The target, an antibiotic biosynthesis monooxygenase from Pontixanthobacter: MITVIGKIKLPVDQVEKAREALVKAVAATRAEEGCIEYNFAEDVTEPGVLRISEVWDSKERLAPHFKSAHMVEFMTVAATLDVTERKVTMYEVSGSTPL

The starting binder, a nanobody: QVQLQESGGGLVQAGGSLRLSCAVSGSVSSIEFEGWYRQAPGKQREFVASIIGGENKAYRDSVKGRFTISRDNAKNTVYLQMNSLKPEDTAVYYCNAAKNYWSLLYGGDEYWGQGTQVTVSS

Predicted starting complex, target first:
């Protein structure tokens, strides 16, 4: 099981453009086989910060995501954004327990 | 390793044209993203144009219709054709590349050129 946790920062005036593109990308990504969770959330205390959380069955299930047309389409829009402070980490997870 | 070298900058009158070139060398077969950025004195570096996989192009709104990004796969060279130049386009222009196109979001190895000066006189 793979967990991706991260953040990116945008100029506050670019958040709307990012949100519009992400709504489409998130919907398409959540439909991918092996996608358990795929979330972008605006940070309530840090204007312009988007928090990233993803859960995938495996690296092998995540790999096709990066070849998908919806990811290429999203990244074409994301290239136009002045993204800073990006920090994104993939974790290999050996187990999980609901709390 | 990937190395980038820009060329084609210079002084041009307002309304004129320039073509910037970015020669990409080294491990070039794995490059999925190429882009142009610029930095004017006292300002932050800003996006100008990008190309993903040699076909998906995007432009900064202020240059759309005036600038064209393209790629010559045989020469491993990325071009920025700049038409109808304005004094506001004066900046150092940087070529950027990444092996993975998703590096813009997730981070990863990016490569930058040294920059080429473009000066547009009124």
């Amino acid at each position: 099981m793979i967990t991706v946790i991260g953040k990116i920062k945008l100029p506050v005036d670019q958040v709307e453009k990012a949100r519009e593109a992400l709504v489409k990308a998130v919907a398409a990504t959540r439909a991918e086989e092996g996608c358990i969770e795929y979330n972008f959330a605006e940070d309530v205390t840090e204007p312009g910060v988007l928090r990233i959380s993803e859960v995938w069955d495996s690296k092998e299930r995540l790999a096709p995501h990066f070849k998908s047309a919806h990811m290429v389409e999203f990244m074409t829009v994301a290239a136009t954004l002045d993204v800073t402070e990006r920090k994104v980490t993939m974790y290999e997870v050996s187990g999980s327990t609901p709390l | 390793q990937v190395q980038l070298q820009e060329s084609g900058g210079g002084l041009v009158q307002a309304g004129g044209s320039l073509r910037l070139s970015c020669a990409v060398s080294g491990s070039v077969s794995s490059i999925e993203f190429e882009g142009w950025y610029r930095q004017a004195p006292g300002k932050q570096r800003e996006f100008v144009a990008s190309i993903i996989g040699g076909e998906n192009k995007a432009y900064r709104d202020s240059v759309k219709g005036r600038f064209t990004i393209s790629r010559d796969n045989a020469k491993n060279t990325v071009y920025l054709q700049m038409n109808s130049l304005k004094p506001e386009d004066t900046a150092v222009y940087y070529c950027n590349a990444a092996k993975n196109y998703w590096s813009l979001l997730y981070g990863g190895d990016e490569y930058w050129g040294q920059g080429t000066q473009v000066t547009v006189s009124s």

The site centred on a helical stretch of the target that presented Phe66, Met71, Val72, Met75 and Ala79. Neighbouring strands added the nonpolar Ile8, Phe40 and Val88, with two charged residues, Glu54 and Arg86, nearby. The nanobody laid CDR3 across this surface, while CDR2 and framework residue Phe47 rested along the helix. Residues are numbered sequentially along each chain, not by an antibody scheme. All structures and outcomes were computed rather than measured, so every statement about binding is a prediction.

## Trial 1: Positions 101 and 104

Two CDR3 mutations came together, tyrosine 101 to phenylalanine and leucine 104 to phenylalanine. Tyr101 had hydrogen-bonded to the backbone of target Phe66 and packed against Phe66, Met71, Val72 and Met75. Leu104 had covered target Met75 and Ala79, its backbone bonded to Arg86.

The modelled interaction got weaker, and the starting design remained the current lead. Phe101 lacked the hydrogen bond and the Met71 contact, Phe104 added target Ala78, and binder Leu105 left target Phe40. The missing hydroxyl was a plausible cause, though the two mutations were not tested separately.

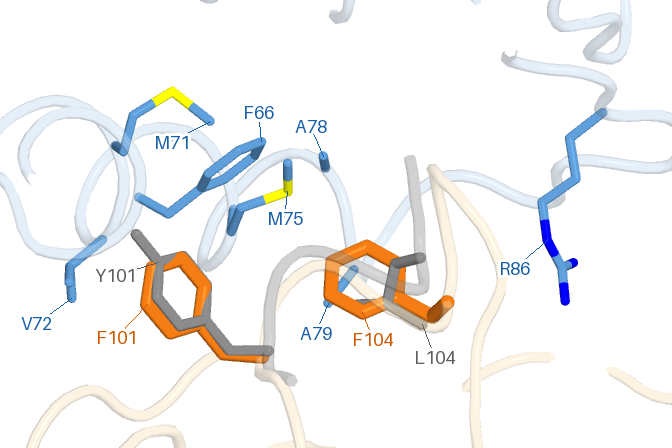
Tyrosine 101 and leucine 104, each to phenylalanine, with old side chains gray, new ones orange and target residues, including Phe66, Met75 and Ala79, blue. These views use one predicted model apiece and draw its polar contacts as dashes; the discussion ignores those that don't recur across predictions.

## Trial 2: Position 106

Tyrosine 106 to glutamine replaced a CDR3 ring that lay against target Phe66 and Val88 and hydrogen-bonded to Glu54. The modelled interaction became much weaker, and the mutation was dropped. The nanobody could no longer be placed reliably, leaving no new contacts to read. Glutamine can form hydrogen bonds, but probably lacked the reach and flat packing surface of tyrosine.

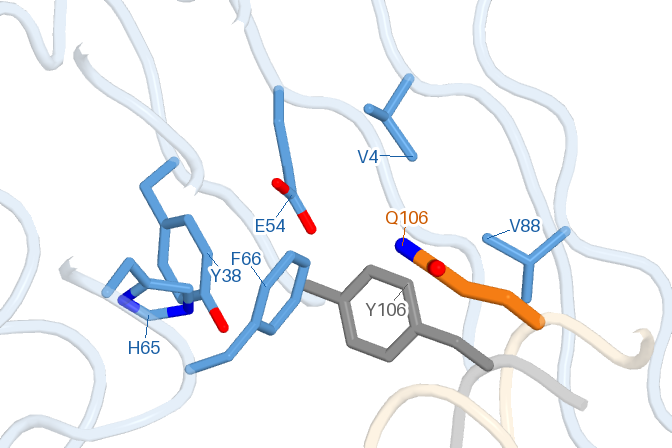
Tyrosine 106 to glutamine, with target Tyr38, Glu54, Phe66 and Val88.

## Trial 3: Position 105

Leucine 105 to isoleucine reshaped the CDR3 side chain lodged among target Ile8, Phe40 and Met75. The modelled interaction was essentially unchanged, so leucine stayed. Ile105 kept those partners and added Ala78, while binder Tyr106 gained a hydrogen bond to target Tyr38 and contact with Met75. This hydrophobic patch seemed to accept either isomer, and the extra contacts brought no evident benefit.

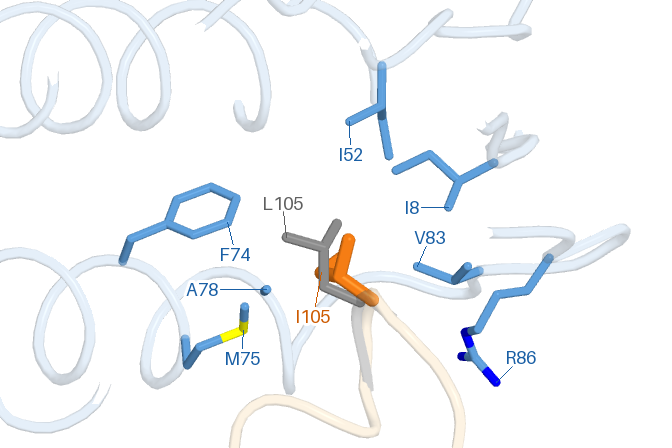
Leucine 105 to isoleucine, with target Ile8, Phe74, Met75 and Ala78.

## Trial 4: Position 53

In CDR2, glycine 53 to phenylalanine put a ring at a position that had made no consistent contact with the target. The modelled interaction got stronger, and this design became the current lead. Phe53 packed against target Val72, which binder Asn56 and Tyr101 already touched. The ring probably buried more of the helix's nonpolar face without displacing anything useful.

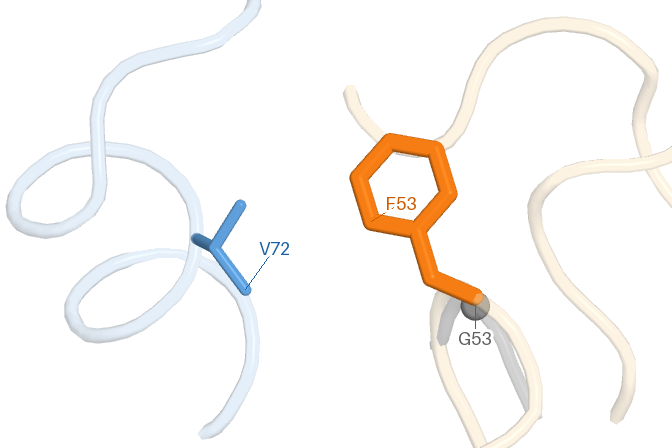
Glycine 53 to phenylalanine, with target Val72.

## Trial 5: Position 33

Phenylalanine 33 to tyrosine added a hydroxyl to a CDR1 ring that only grazed target Ala79. It made little difference to the modelled interaction and was not kept. Tyr33 touched Ala79 just as lightly, which suggested that the hydroxyl met neither a partner nor an obstacle.

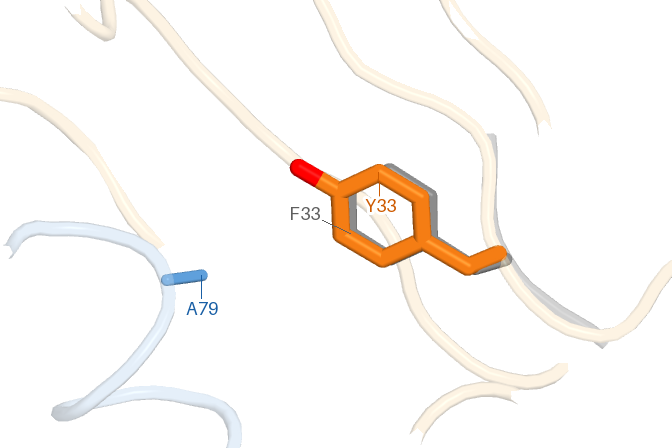
Phenylalanine 33 to tyrosine, with target Ala79.

## Trial 6: Position 103

Serine 103 to alanine removed the hydroxyl from a CDR3 residue in marginal contact with target Arg86. The modelled interaction held about level, and the current lead kept its serine. Ala103 was equally peripheral, so the hydroxyl apparently contributed little.

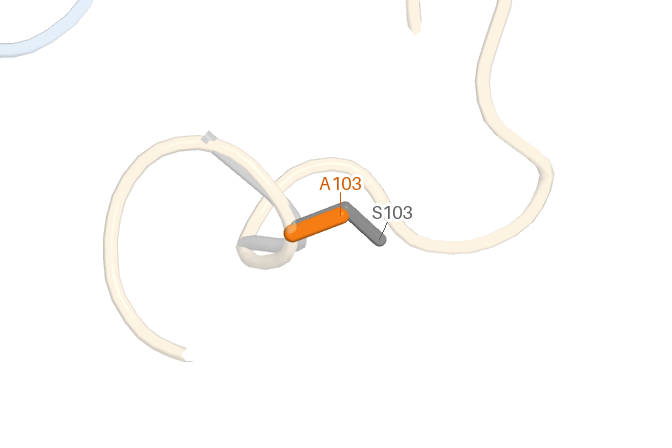
Serine 103 to alanine, with no target residue near enough to be drawn.

## Trial 7: Position 101

Tyrosine 101 to arginine exchanged the CDR3 ring nestled among target Phe66, Met71, Val72 and Met75 for a long, charged side chain. A far weaker modelled interaction followed, and tyrosine was retained.

Arg101 still hydrogen-bonded to the Phe66 backbone and touched Phe66 and Met75, but gave up Met71 and Val72. Binder Leu105 also lost target Ile8, and a new salt bridge from binder Arg60 to target Asp82 did not compensate. The hydrogen bond alone seemed insufficient, probably because these nonpolar surroundings suited a ring better than a charge.

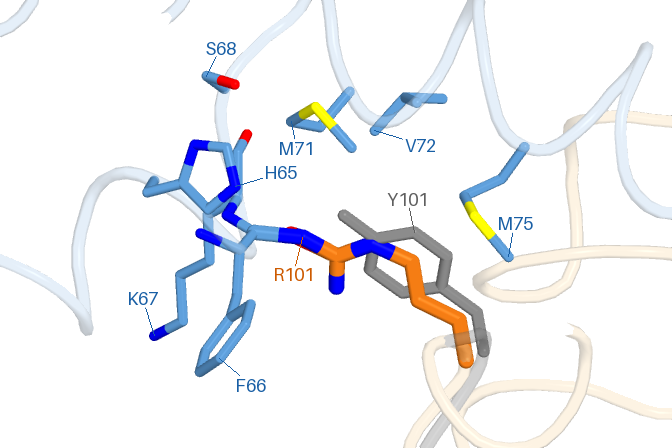
Tyrosine 101 to arginine, with target Phe66, Met71, Val72 and Met75.

## Trial 8: Positions 104 and 105

This trial paired leucine 104 to isoleucine with leucine 105 to tyrosine. The first CDR3 leucine had lain on target Met75 and Ala79, the second on Ile8, Phe40 and Met75. Together the mutations weakened the modelled interaction, and neither was carried forward.

Ile104 kept Ala79 and the backbone bond to target Arg86 but lost Met75, while Tyr105 kept the old contacts and added target Phe74. Branching nearer the backbone may have cost position 104 its reach, or the tyrosine may have been too large or polar for its patch. The trial could not distinguish these explanations.

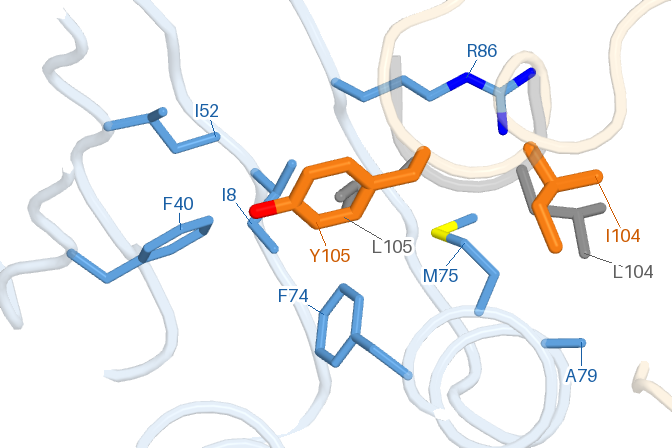
Leucine 104 to isoleucine and leucine 105 to tyrosine, with target Ile8, Phe40, Phe74, Met75 and Ala79.

## Trial 9: Positions 101 and 104

Tyrosine 101 to glutamate and leucine 104 to tyrosine altered two CDR3 residues that flanked target Met75, one toward Phe66 and the other toward Ala79. The modelled interaction weakened sharply, and the current lead stood. No dependable binding arrangement emerged. A carboxylate among hydrophobic residues was a likely liability, although the larger side chain at 104 could have contributed.

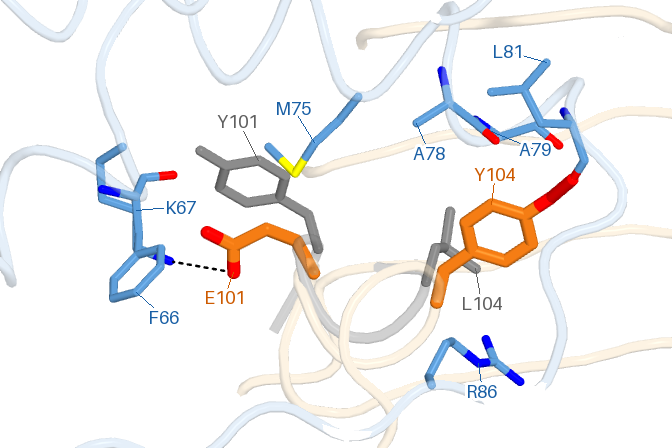
Tyrosine 101 to glutamate and leucine 104 to tyrosine, with target Phe66, Met75, Ala79 and Arg86.

## Trial 10: Position 106

Tyrosine 106 to histidine placed a smaller ring where CDR3 had met target Phe66 and Val88 and hydrogen-bonded to Glu54. The modelled interaction was far weaker, so tyrosine stayed. As with glutamine, the nanobody's placement was too uncertain to assign contacts. Taken together, the two variants suggested that this spot needed tyrosine's combination of a broad nonpolar ring and a hydroxyl at its tip.

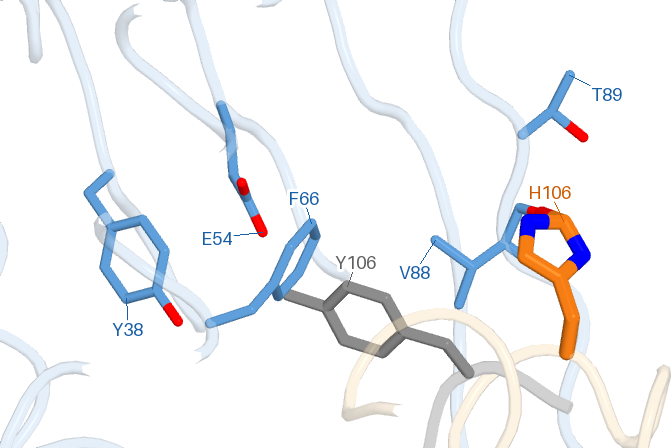
Tyrosine 106 to histidine, with target Tyr38, Glu54, Phe66 and Val88.

## Trial 11: Position 110

Glutamate 110 to tyrosine removed a charge from CDR3. Glu110 had formed a salt bridge with target Arg86 in the starting design, but only brushed it in the current lead. The modelled interaction hardly moved, and the mutation was set aside. Tyr110 found no consistent partner on the target, implying that the charge pair had been contributing little by this stage.

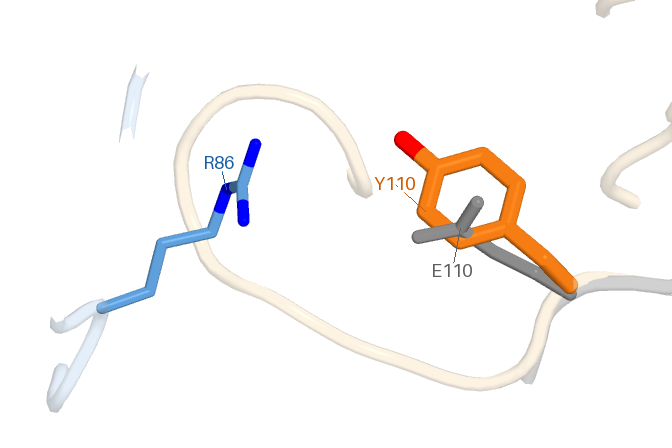
Glutamate 110 to tyrosine, with target Arg86.

## Trial 12: Position 101

Tyrosine 101 to asparagine substituted a short amide for the CDR3 ring that spanned target Phe66, Met71, Val72 and Met75. This made the modelled interaction weaker and was not adopted. Asn101 preserved a hydrogen bond to the Phe66 backbone but none of the packing. Like the arginine variant, it pointed to the ring's hydrophobic contacts as an important part of what Tyr101 supplied.

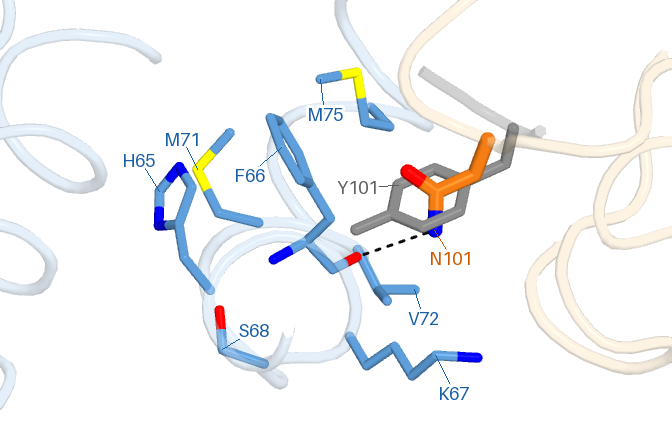
Tyrosine 101 to asparagine, with target Phe66, Met71, Val72 and Met75.

## Trial 13: Positions 102 and 105

Tryptophan 102 to tyrosine was combined with leucine 105 to isoleucine, both in CDR3. Trp102 had leaned on target Phe66, and Leu105 on Ile8, Phe40 and Met75. The pair strengthened the modelled interaction and joined Phe53 in the current lead.

Tyr102 reached both Phe66 and Met75, while Ile105 held Ile8 and Met75 but not Phe40. Binder Leu104 traded target Ala79 for Ala78 and Val83, and binder Phe33 settled onto Ala79. Isoleucine alone had been neutral in trial 3, hinting that the smaller ring at 102 helped the loop fit. That earlier design lacked Phe53, however, and Tyr102 was never tried alone, so the gain could be assigned only to the pair.

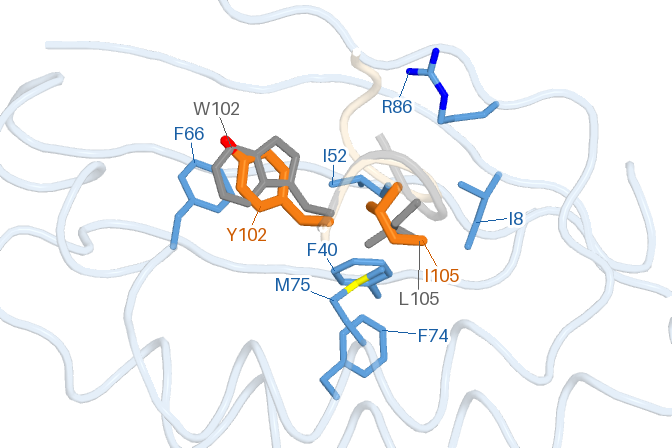
Tryptophan 102 to tyrosine and leucine 105 to isoleucine, with target Ile8, Phe40, Phe66 and Met75.

## Trial 14: Position 103

Serine 103 to aspartate introduced a negative charge where CDR3 skimmed target Arg86. The modelled interaction came out weaker, and serine was kept. Asp103 remained at the fringe of Arg86 and formed no salt bridge. Nearby packing shifted, with binder Tyr102 losing target Met75 and binder Phe33 losing target Ala79. Since alanine had been tolerated, the cost probably came from the unpaired carboxylate or its effect on the loop, rather than from losing the hydroxyl.

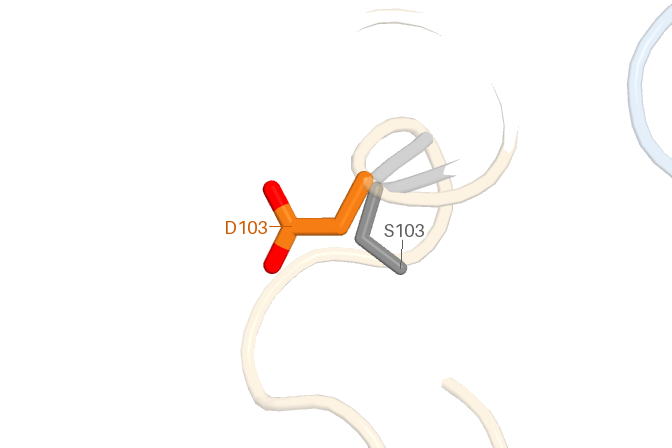
Serine 103 to aspartate, with no target residue near enough to be drawn.

## Trial 15: Position 98

Alanine 98 to arginine lengthened a side chain at the base of CDR3 that had no lasting contact with the target. The modelled interaction grew stronger, and Arg98 entered the current lead.

The new arginine sat close to target Arg86, where like charges would ordinarily repel. Elsewhere, binder Ile105 gained target Phe40 and Ala78, binder Leu104 returned to Ala79 from Ala78 and Val83, and binder Tyr102 lost Met75. An indirect effect on the loop was possible, but the contacts did not explain the gain.

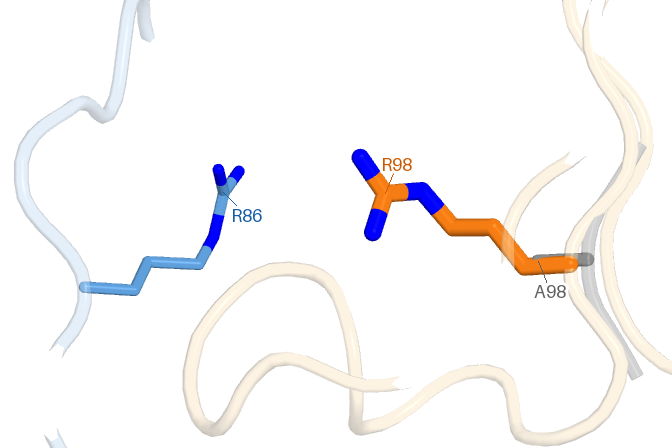
Alanine 98 to arginine, with target Arg86.

## Trial 16: Position 52

In the binder's CDR2, isoleucine 52 to glutamate replaced a side chain that had rested on target Met75. The result was a weaker modelled interaction, and the current lead was unchanged.

Glu52 hydrogen-bonded to target Thr76 instead, as did binder Asn56, and binder Phe47 and Arg60 made polar contacts with target Asp82. Meanwhile, Asn56 left target Val72 and binder Ala58 left Thr76. The new polar bonds probably could not repay the lost packing and the cost of taking a carboxylate out of water.

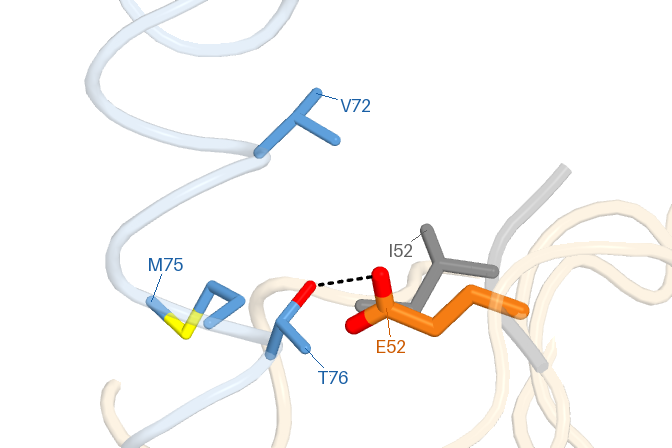
Binder isoleucine 52 to glutamate, with target Val72, Met75 and Thr76.

## The resulting design and the target's preferences

The best design overall came from trial 15: QVQLQESGGGLVQAGGSLRLSCAVSGSVSSIEFEGWYRQAPGKQREFVASIIFGENKAYRDSVKGRFTISRDNAKNTVYLQMNSLKPEDTAVYYCNARKNYYSLIYGGDEYWGQGTQVTVSS

It carried glycine 53 to phenylalanine, alanine 98 to arginine, tryptophan 102 to tyrosine and leucine 105 to isoleucine. Its modelled interaction was much stronger than that of the starting nanobody, and its interface was predicted with confidence.

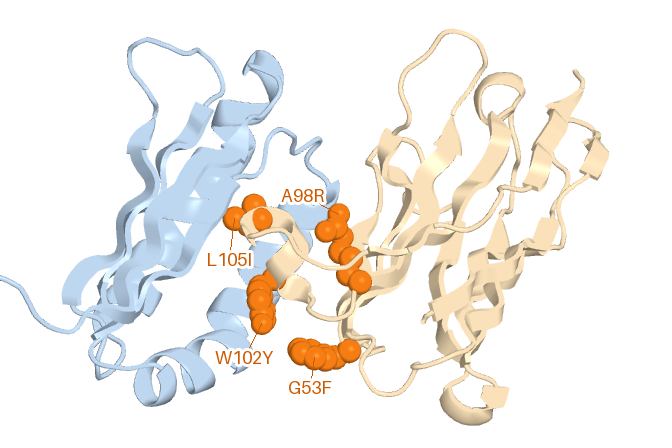
The whole final complex, with the target pale blue, the binder pale orange and the side chains that differ from the start as orange spheres.

The predictions favored a largely hydrophobic interface around target Phe66 and Met75, anchored by two binder tyrosines. Tyr101 combined packing on the helix with a hydrogen bond to the Phe66 backbone, while Tyr106 covered target Phe66 and Val88 and bonded to Glu54 and, in the final design, Tyr38. Between them, the preferred binder residues were leucine at 104 and tyrosine at 102 paired with isoleucine at 105, which reached target Ile8 and Phe40. In CDR2, nonpolar side chains were favored at 52, against target Met75, and at 53, where phenylalanine met Val72. Arginine was preferred at binder position 98 for reasons that remained unclear, while 33 and 110 tolerated tyrosine and 103 tolerated alanine.

The predictions argued against replacing either anchoring tyrosine, and against acidic residues at binder positions 52 and 103. They also suggested caution with Leu104, although it was only ever changed alongside another mutation. Above all, they favored extending nonpolar cover of the target helix over trading that cover for additional hydrogen bonds or salt bridges.